# Designing a nanobody against YafQ

The target is the mRNA interferase toxin YafQ.

Target sequence: MKKQREIAYSGQFQRDVKKAQRRHKNMNKLKTLMQLLLEDKRPLPQEYQDHPLQGNYKGYRDAHIEPDWLLIYKLTDDVLRFERTGTHADLF

Starting nanobody, numbered sequentially along the chain: QVQLVESGGGLVQPGGSLRLSCAASGFTFSKTAMTWVRQAPGKGPEWIATITVDGEAEYDDSTKGRFTISRDNAKNTLYLQMTSLKPEDTALYYCAKKLGGPLAWLLASRQFRGPGTQVTVSS

This is the structural model for those sequences.
Amino acid sequence: MKKQREIAYSGQFQRDVKKAQRRHKNMNKLKTLMQLLLEDKRPLPQEYQDHPLQGNYKGYRDAHIEPDWLLIYKLTDDVLRFERTGTHADLF
Amino acid sequence: QVQLVESGGGLVQPGGSLRLSCAASGFTFSKTAMTWVRQAPGKGPEWIATITVDGEAEYDDSTKGRFTISRDNAKNTLYLQMTSLKPEDTALYYCAKKLGGPLAWLLASRQFRGPGTQVTVSS
Repeated sequence: MKKQREIAYSGQFQRDVKKAQRRHKNMNKLKTLMQLLLEDKRPLPQEYQDHPLQGNYKGYRDAHIEPDWLLIYKLTDDVLRFERTGTHADLF
Repeated sequence: QVQLVESGGGLVQPGGSLRLSCAASGFTFSKTAMTWVRQAPGKGPEWIATITVDGEAEYDDSTKGRFTISRDNAKNTLYLQMTSLKPEDTALYYCAKKLGGPLAWLLASRQFRGPGTQVTVSS
């Protein structure tokens, strides 16, 4: 049986998205990655280099929209949460 | 499963009042900022009001002073109290999880908005 996850996002994620838009990033790339996750189409294509994070982000994953444009998200059986997006410098 | 279901719409005369409700389930309502949006025939969606998790409200200028957004986290319910209704308020009203402009495409999904309730203001 299909399970539907709660979809969540942080307030900082929304600010990060506005920042990416002001930087003239291709917002369709972000949308495409988010749609794959919303549709539970995993594993992600290899070009996203999707991988788990450690430390302060234990339990989160990092996928690369571009080489220096990241999406940090959490995925459990019950929740898909979009936490942050931006460059390595923005997020680390 | 996430659900948002609006109710309380109907036909009302100019100057009248209505209270819209939005019943939420399948997500943590108390930790989610919420918004009301309306759409009139032939027009794009129009933001009306947003309420934070702490209950702080923000309004579009066109409805400020006439509409009041509120929430009851114990009942998982969002409200819109409308007064001094005008014919131009006629629209489909729906509740939604708060989304920024670049993320507005998410409103196509019922995880982020309800089907809406019709408000018709006519003599």

All structures here are computed, so every effect on binding is a prediction rather than a measurement.

## 1. Q111G

What happens when Q111, in the binder's CDR3 loop, becomes glycine?

Result: Predicted affinity falls sharply. Q111 hydrogen-bonds to the backbone of target R5 and rests against target I7. Glycine has no side chain to do either job, which may be why the variant cannot be placed reliably on the target.

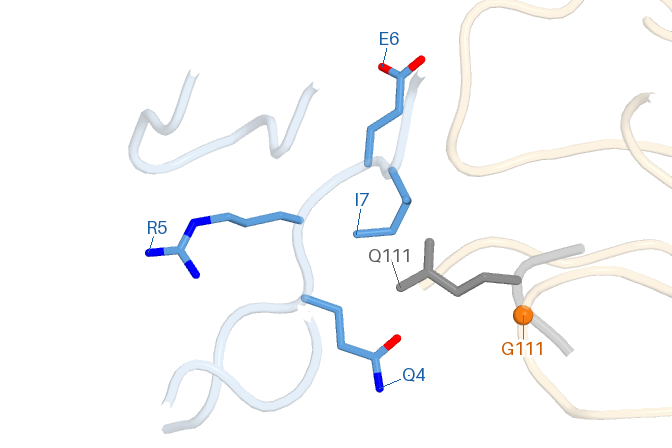
Q111G laid onto the earlier pose, with the old side chain gray, the new residue orange and target Q4, R5, E6 and I7 blue. Here and below, any dashes link polar atoms that lie close in one sampled model; the discussion ignores those that don't recur across predictions.

## 2. L99P and P102F

How does the starting design respond to proline at 99 and phenylalanine at 102, both in CDR3?

Result: There is a large fall in predicted affinity. Binder L99 originally lies against target Y9, and binder P102 against target V17 and Q21. No convincing complex emerges for the variant. Adding one proline and removing another could reshape the loop, but their effects cannot be separated.

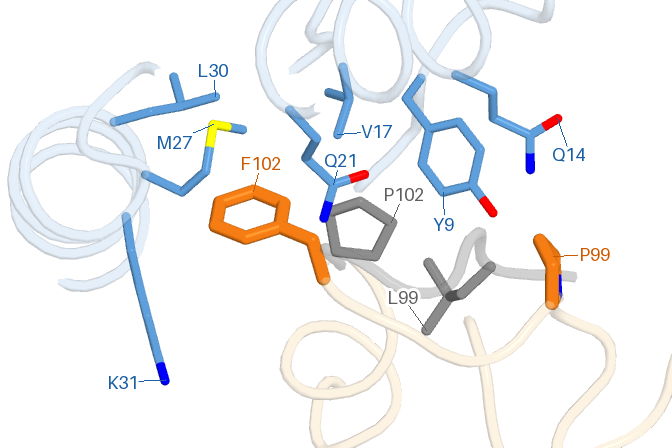
L99P and P102F near target Y9, Q14, V17, Q21 and M27.

## 3. P102D

What does aspartate do at binder position 102?

Result: Predicted affinity falls. D102 hydrogen-bonds to target Q21 and packs against it, but gives up proline's contact with target V17. Binder G100 also loses its backbone bond to target Q14, and binder L103 its contact with target M34. These losses seem to outweigh the new bond.

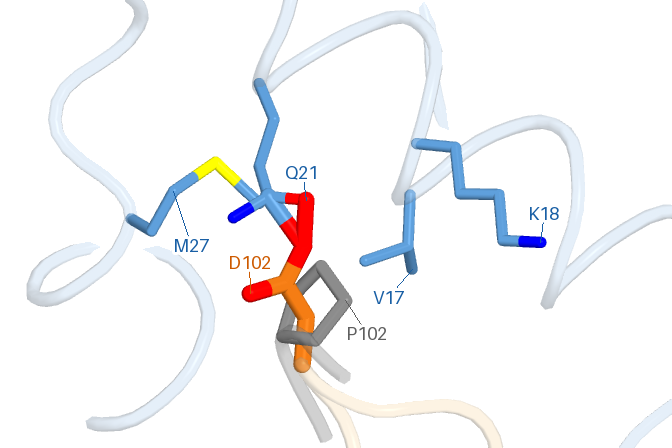
P102D beside target V17, K18, Q21 and M27.

## 4. L99N

What follows from replacing binder L99 with asparagine?

Result: Predicted affinity falls steeply, and the binding arrangement becomes uncertain. Asparagine is close to leucine in size but polar, so it is probably a poor substitute against the aromatic ring of target Y9.

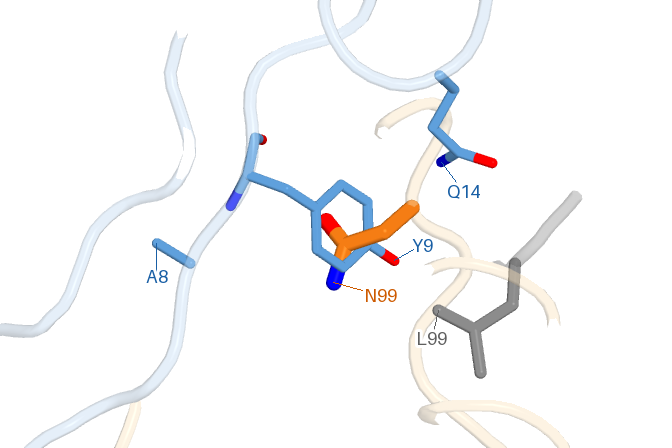
L99N laid onto the earlier pose, near target A8, Y9 and Q14.

## 5. W105Y

How does tyrosine compare with tryptophan at CDR3 position 105?

Result: The mutation brings a large fall in predicted affinity. W105 spreads across K31, M34, Q35 and L38 on a helical face of the target. The variant has no dependable modelled position, suggesting that tyrosine's smaller ring cannot cover this broad patch.

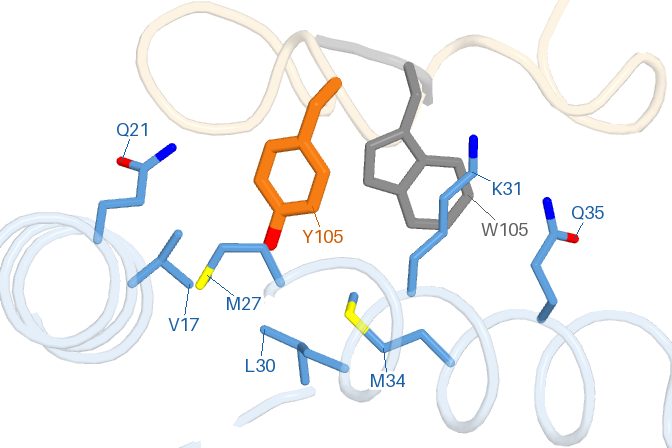
W105Y with target residues including K31, M34 and Q35.

## 6. L99Y and F112L

What if CDR3 gains a ring at 99 and gives one up at 112?

Result: Predicted affinity falls far below that of the starting design. Binder L99 and F112 both contact target Y9, and F112 also meets target I7. The variant finds no clear fit. Reshaping both side chains may spoil their shared packing, though neither mutation can be blamed individually.

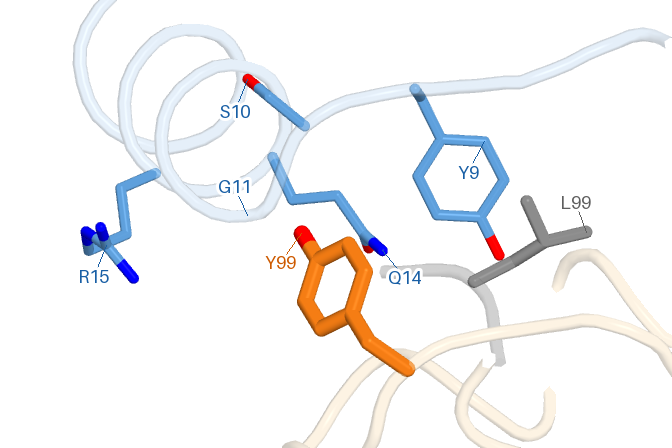
L99Y laid onto the earlier pose, near target Y9, Q14 and R15.

## 7. T28W and P102F

What is the effect of aromatic residues at 28 in CDR1 and 102 in CDR3?

Result: Predicted affinity falls sharply. In the starting design, the backbone of binder T28 bonds to target E6, while binder P102 sits against target V17 and Q21. Either bulky replacement might disturb the fit, but the variant's structure is too uncertain to say which.

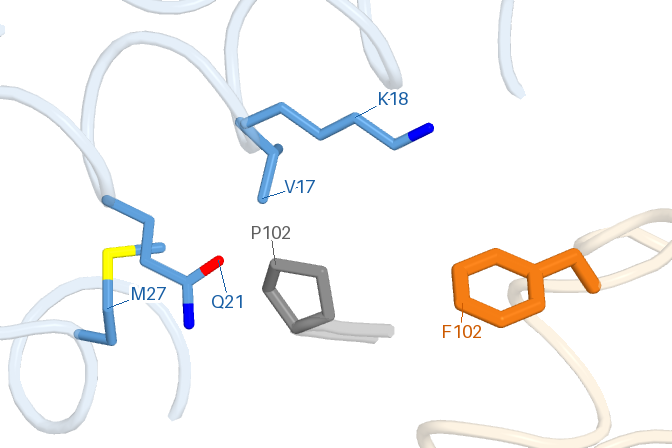
P102F laid onto the earlier pose, near target V17, K18, Q21 and M27.

## 8. F27R and P102Y

How does the binder fare with arginine at 27 in CDR1 and tyrosine at 102?

Result: Predicted affinity rises, and both mutations carry forward into the best design so far. Where F27 packed against target E6, R27 bonds to it through the backbone, and binder T28 now packs against it. Y102 trades proline's contacts for packing against target M27 and K31, plus a hydrogen bond to the M27 backbone.

The gain comes despite lost hydrogen bonds from binder K97, K98 and G100 to target I7, Y9 and Q14, respectively. Arginine may suit its acidic neighbor, and tyrosine offers a hydroxyl that phenylalanine lacks, but the credit belongs to the pair.

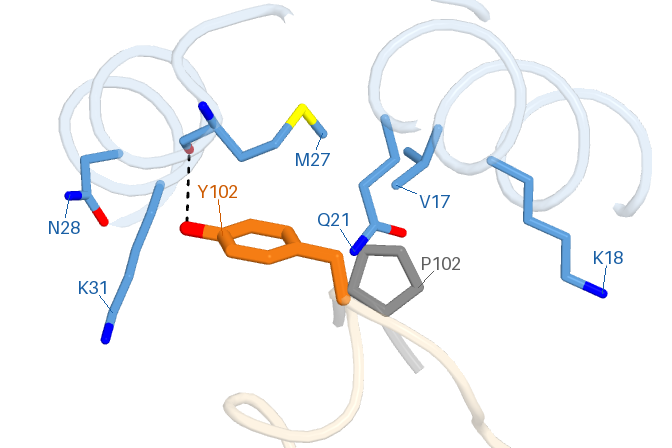
P102Y among target V17, Q21, M27 and K31.

## 9. Y102M and L103V

Starting from this new design, what do methionine at 102 and valine at 103 do?

Result: Together they make predicted affinity fall steeply, leaving no trustworthy model of the complex. Methionine lacks the hydroxyl with which Y102 reaches the target M27 backbone. Valine is shorter than L103, which nestles against target F13, Q14 and V17. Either change could contribute.

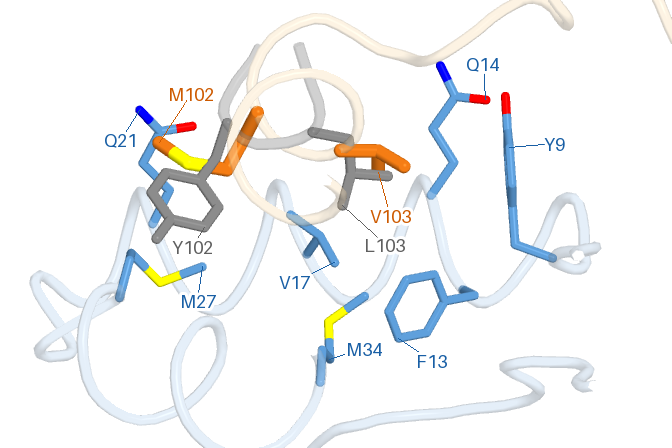
Y102M and L103V near target F13, Q14, V17, Q21 and M27.

## 10. Y102L

What happens with leucine alone at binder position 102?

Result: Predicted affinity falls by a wide margin, and the variant has no reliable placement. Leucine is hydrophobic enough to pack against target M27, but its side chain cannot hydrogen-bond. Tyrosine's polar tip may therefore matter.

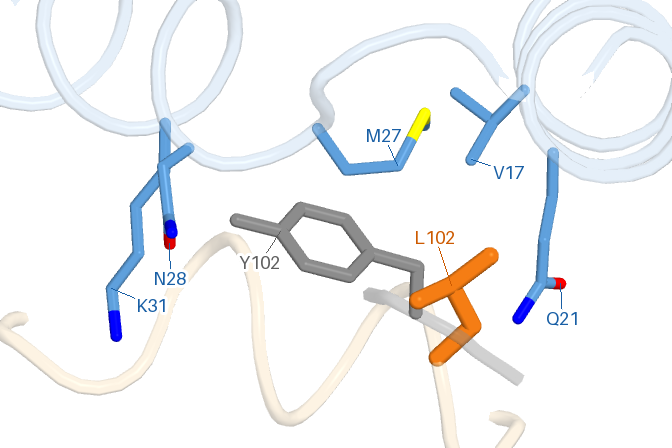
Y102L beside target V17, Q21, M27 and K31.

## 11. Y102R and L106V

How does CDR3 respond to arginine at 102 with valine at 106?

Result: A large fall in predicted affinity follows. Binder L106 only grazes target L38, whereas Y102 engages target M27 and K31. A positive charge near that lysine could be unfavorable, but with paired mutations and no well-defined complex, the cause stays open.

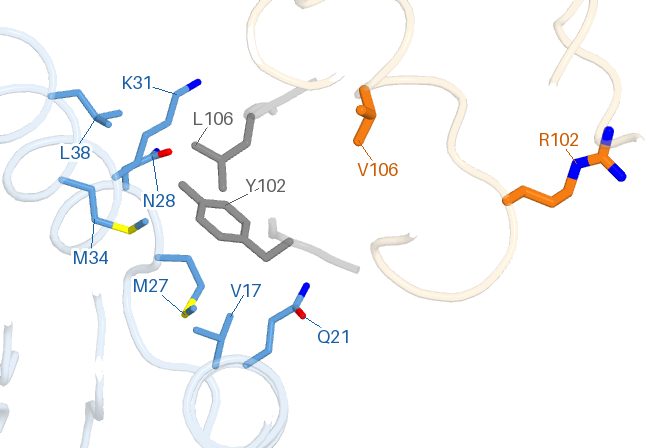
Y102R and L106V laid onto the earlier pose, near target M27, K31, M34 and L38.

## 12. L103I

What comes of exchanging binder L103 for its isomer, isoleucine?

Result: Predicted affinity falls sharply. L103 fits against F13, Q14 and V17 on a target helix, while the variant cannot be positioned with confidence. Isoleucine branches closer to the backbone, so this site appears to depend on shape as well as hydrophobicity.

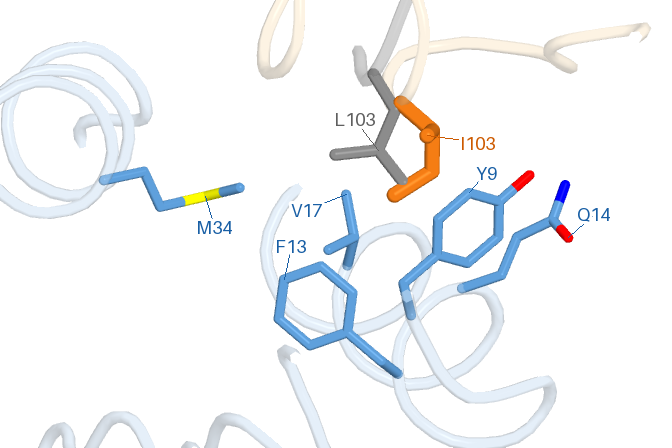
L103I among target Y9, F13, Q14, V17 and M34.

## 13. Y102M

What does methionine at 102 do when binder L103 stays in place?

Result: Here too, predicted affinity falls steeply. M102 packs against target Q21 and M27, but loses the contact with target K31 and the bond to the M27 backbone. As with leucine, nonpolar packing seems unable to replace what tyrosine supplies.

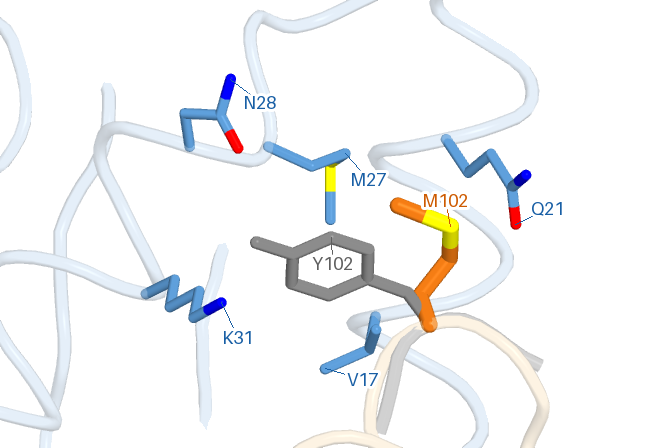
Y102M near target V17, Q21, M27 and K31.

## 14. Y102S

How does serine compare with tyrosine at binder position 102?

Result: Predicted affinity rises, so S102 joins R27 in the best design so far. Serine gives up the contacts with target M27 and K31 and hydrogen-bonds to target Q21 instead.

Serine and tyrosine share an uncharged hydroxyl, which suggests that neutral hydrogen bonding matters more here than bulk. Aspartate also reached Q21, in the starting design, but brought a charge and cost neighboring contacts.

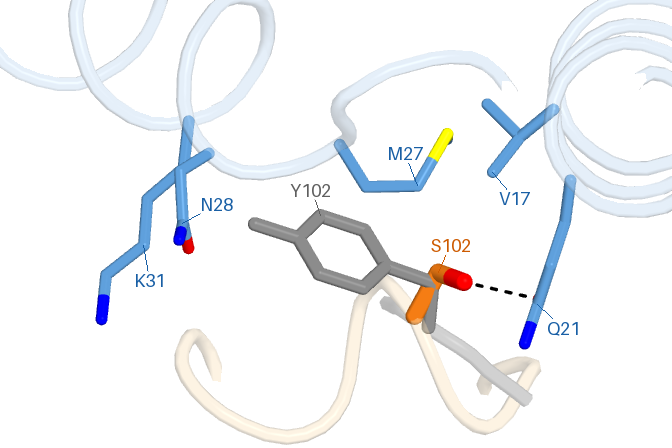
Y102S beside target V17, Q21, M27 and K31.

## 15. R27E

What is the effect of reversing the charge at binder position 27?

Result: Predicted affinity falls a long way. In the best design so far, R27 forms both a backbone hydrogen bond and a salt bridge with target E6. Glutamate keeps only the backbone bond and puts a negative charge beside E6, making repulsion a likely cause.

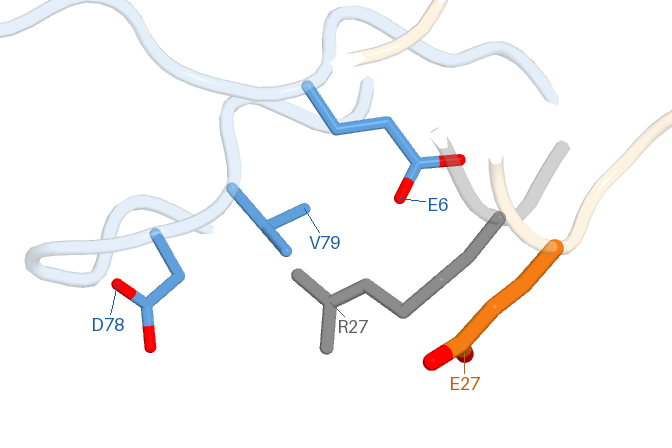
R27E near target E6, D78 and V79.

## 16. T28N

What if the neighboring binder residue, T28, becomes asparagine?

Result: Predicted affinity holds about level, and T28 is retained. Asparagine reproduces threonine's backbone bond, side-chain bond and packing with target E6. Binder R27 loses its salt bridge at little apparent cost, hinting that R27E suffers from more than the loss of that bridge.

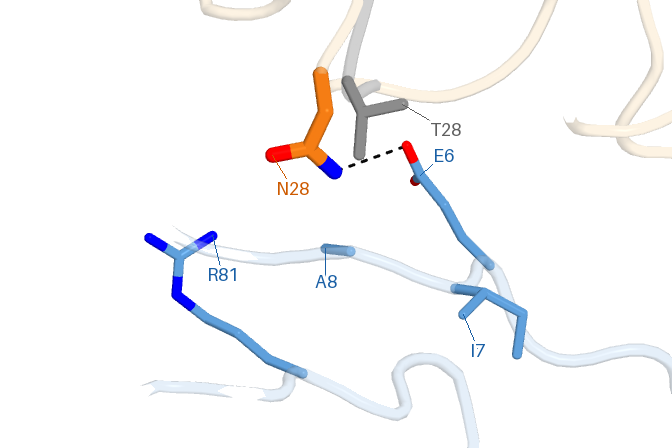
T28N beside target E6, I7, A8 and R81.

## 17. F112A

What happens when F112 in CDR3 becomes alanine?

Result: The fall in predicted affinity is large, and no credible binding arrangement emerges. F112 covers I7 and Y9 on a target strand, a hydrophobic surface that alanine's methyl group is probably too small to span.

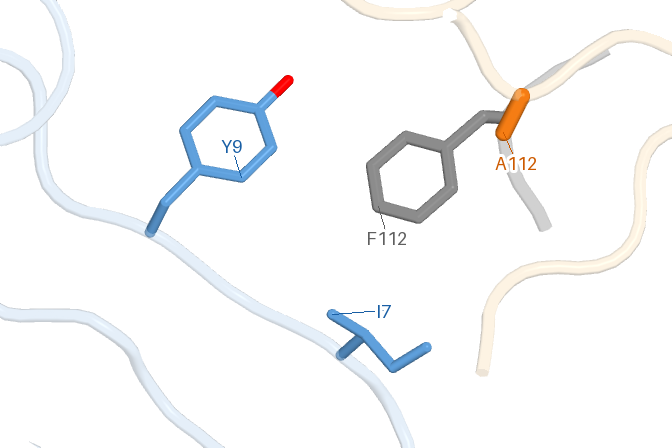
F112A laid onto the earlier pose, near target I7 and Y9.

## What the target favors

The best design overall is variant 14, which carries F27R and P102S relative to the start and has far higher predicted affinity. Confidence in its modelled interface is moderate.

Final sequence: QVQLVESGGGLVQPGGSLRLSCAASGRTFSKTAMTWVRQAPGKGPEWIATITVDGEAEYDDSTKGRFTISRDNAKNTLYLQMTSLKPEDTALYYCAKKLGGSLAWLLASRQFRGPGTQVTVSS

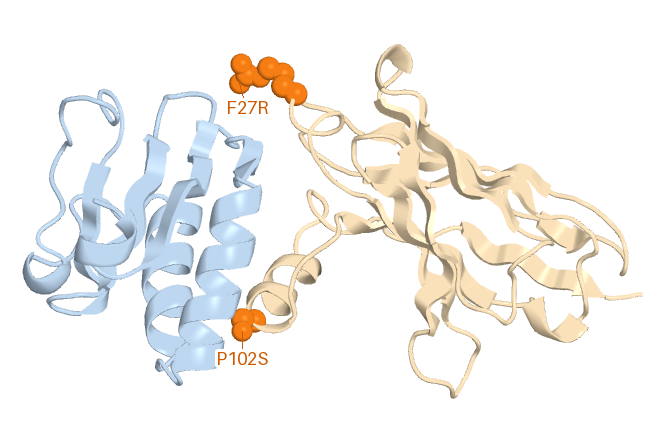
The final complex, with the target pale blue, the binder pale orange and the side chains changed by F27R and P102S as orange spheres.

The predictions favor a closely fitted hydrophobic core in CDR3. Against the target's helices, that means leucine at 103 for F13, V17 and M34, and tryptophan at 105 for K31, M34, Q35 and L38. Along the target's strand, it means leucine at 99 for Y9 and phenylalanine at 112 for I7 and Y9.

Around this core, they favor polar contacts: glutamine at 111 for the backbone of target R5 and I7, and an uncharged hydroxyl at 102, preferably serine, for target Q21. The backbones of binder K98 and G100 add bonds to target Y9 and Q14. Beside target E6, the models favor arginine at 27 and accept threonine or asparagine at 28.

The predictions argue against acidic residues at binder positions 27 and 102, leucine or methionine at 102, asparagine at 99, branching near the backbone at 103, and the smaller side chains tried at 105, 111 and 112.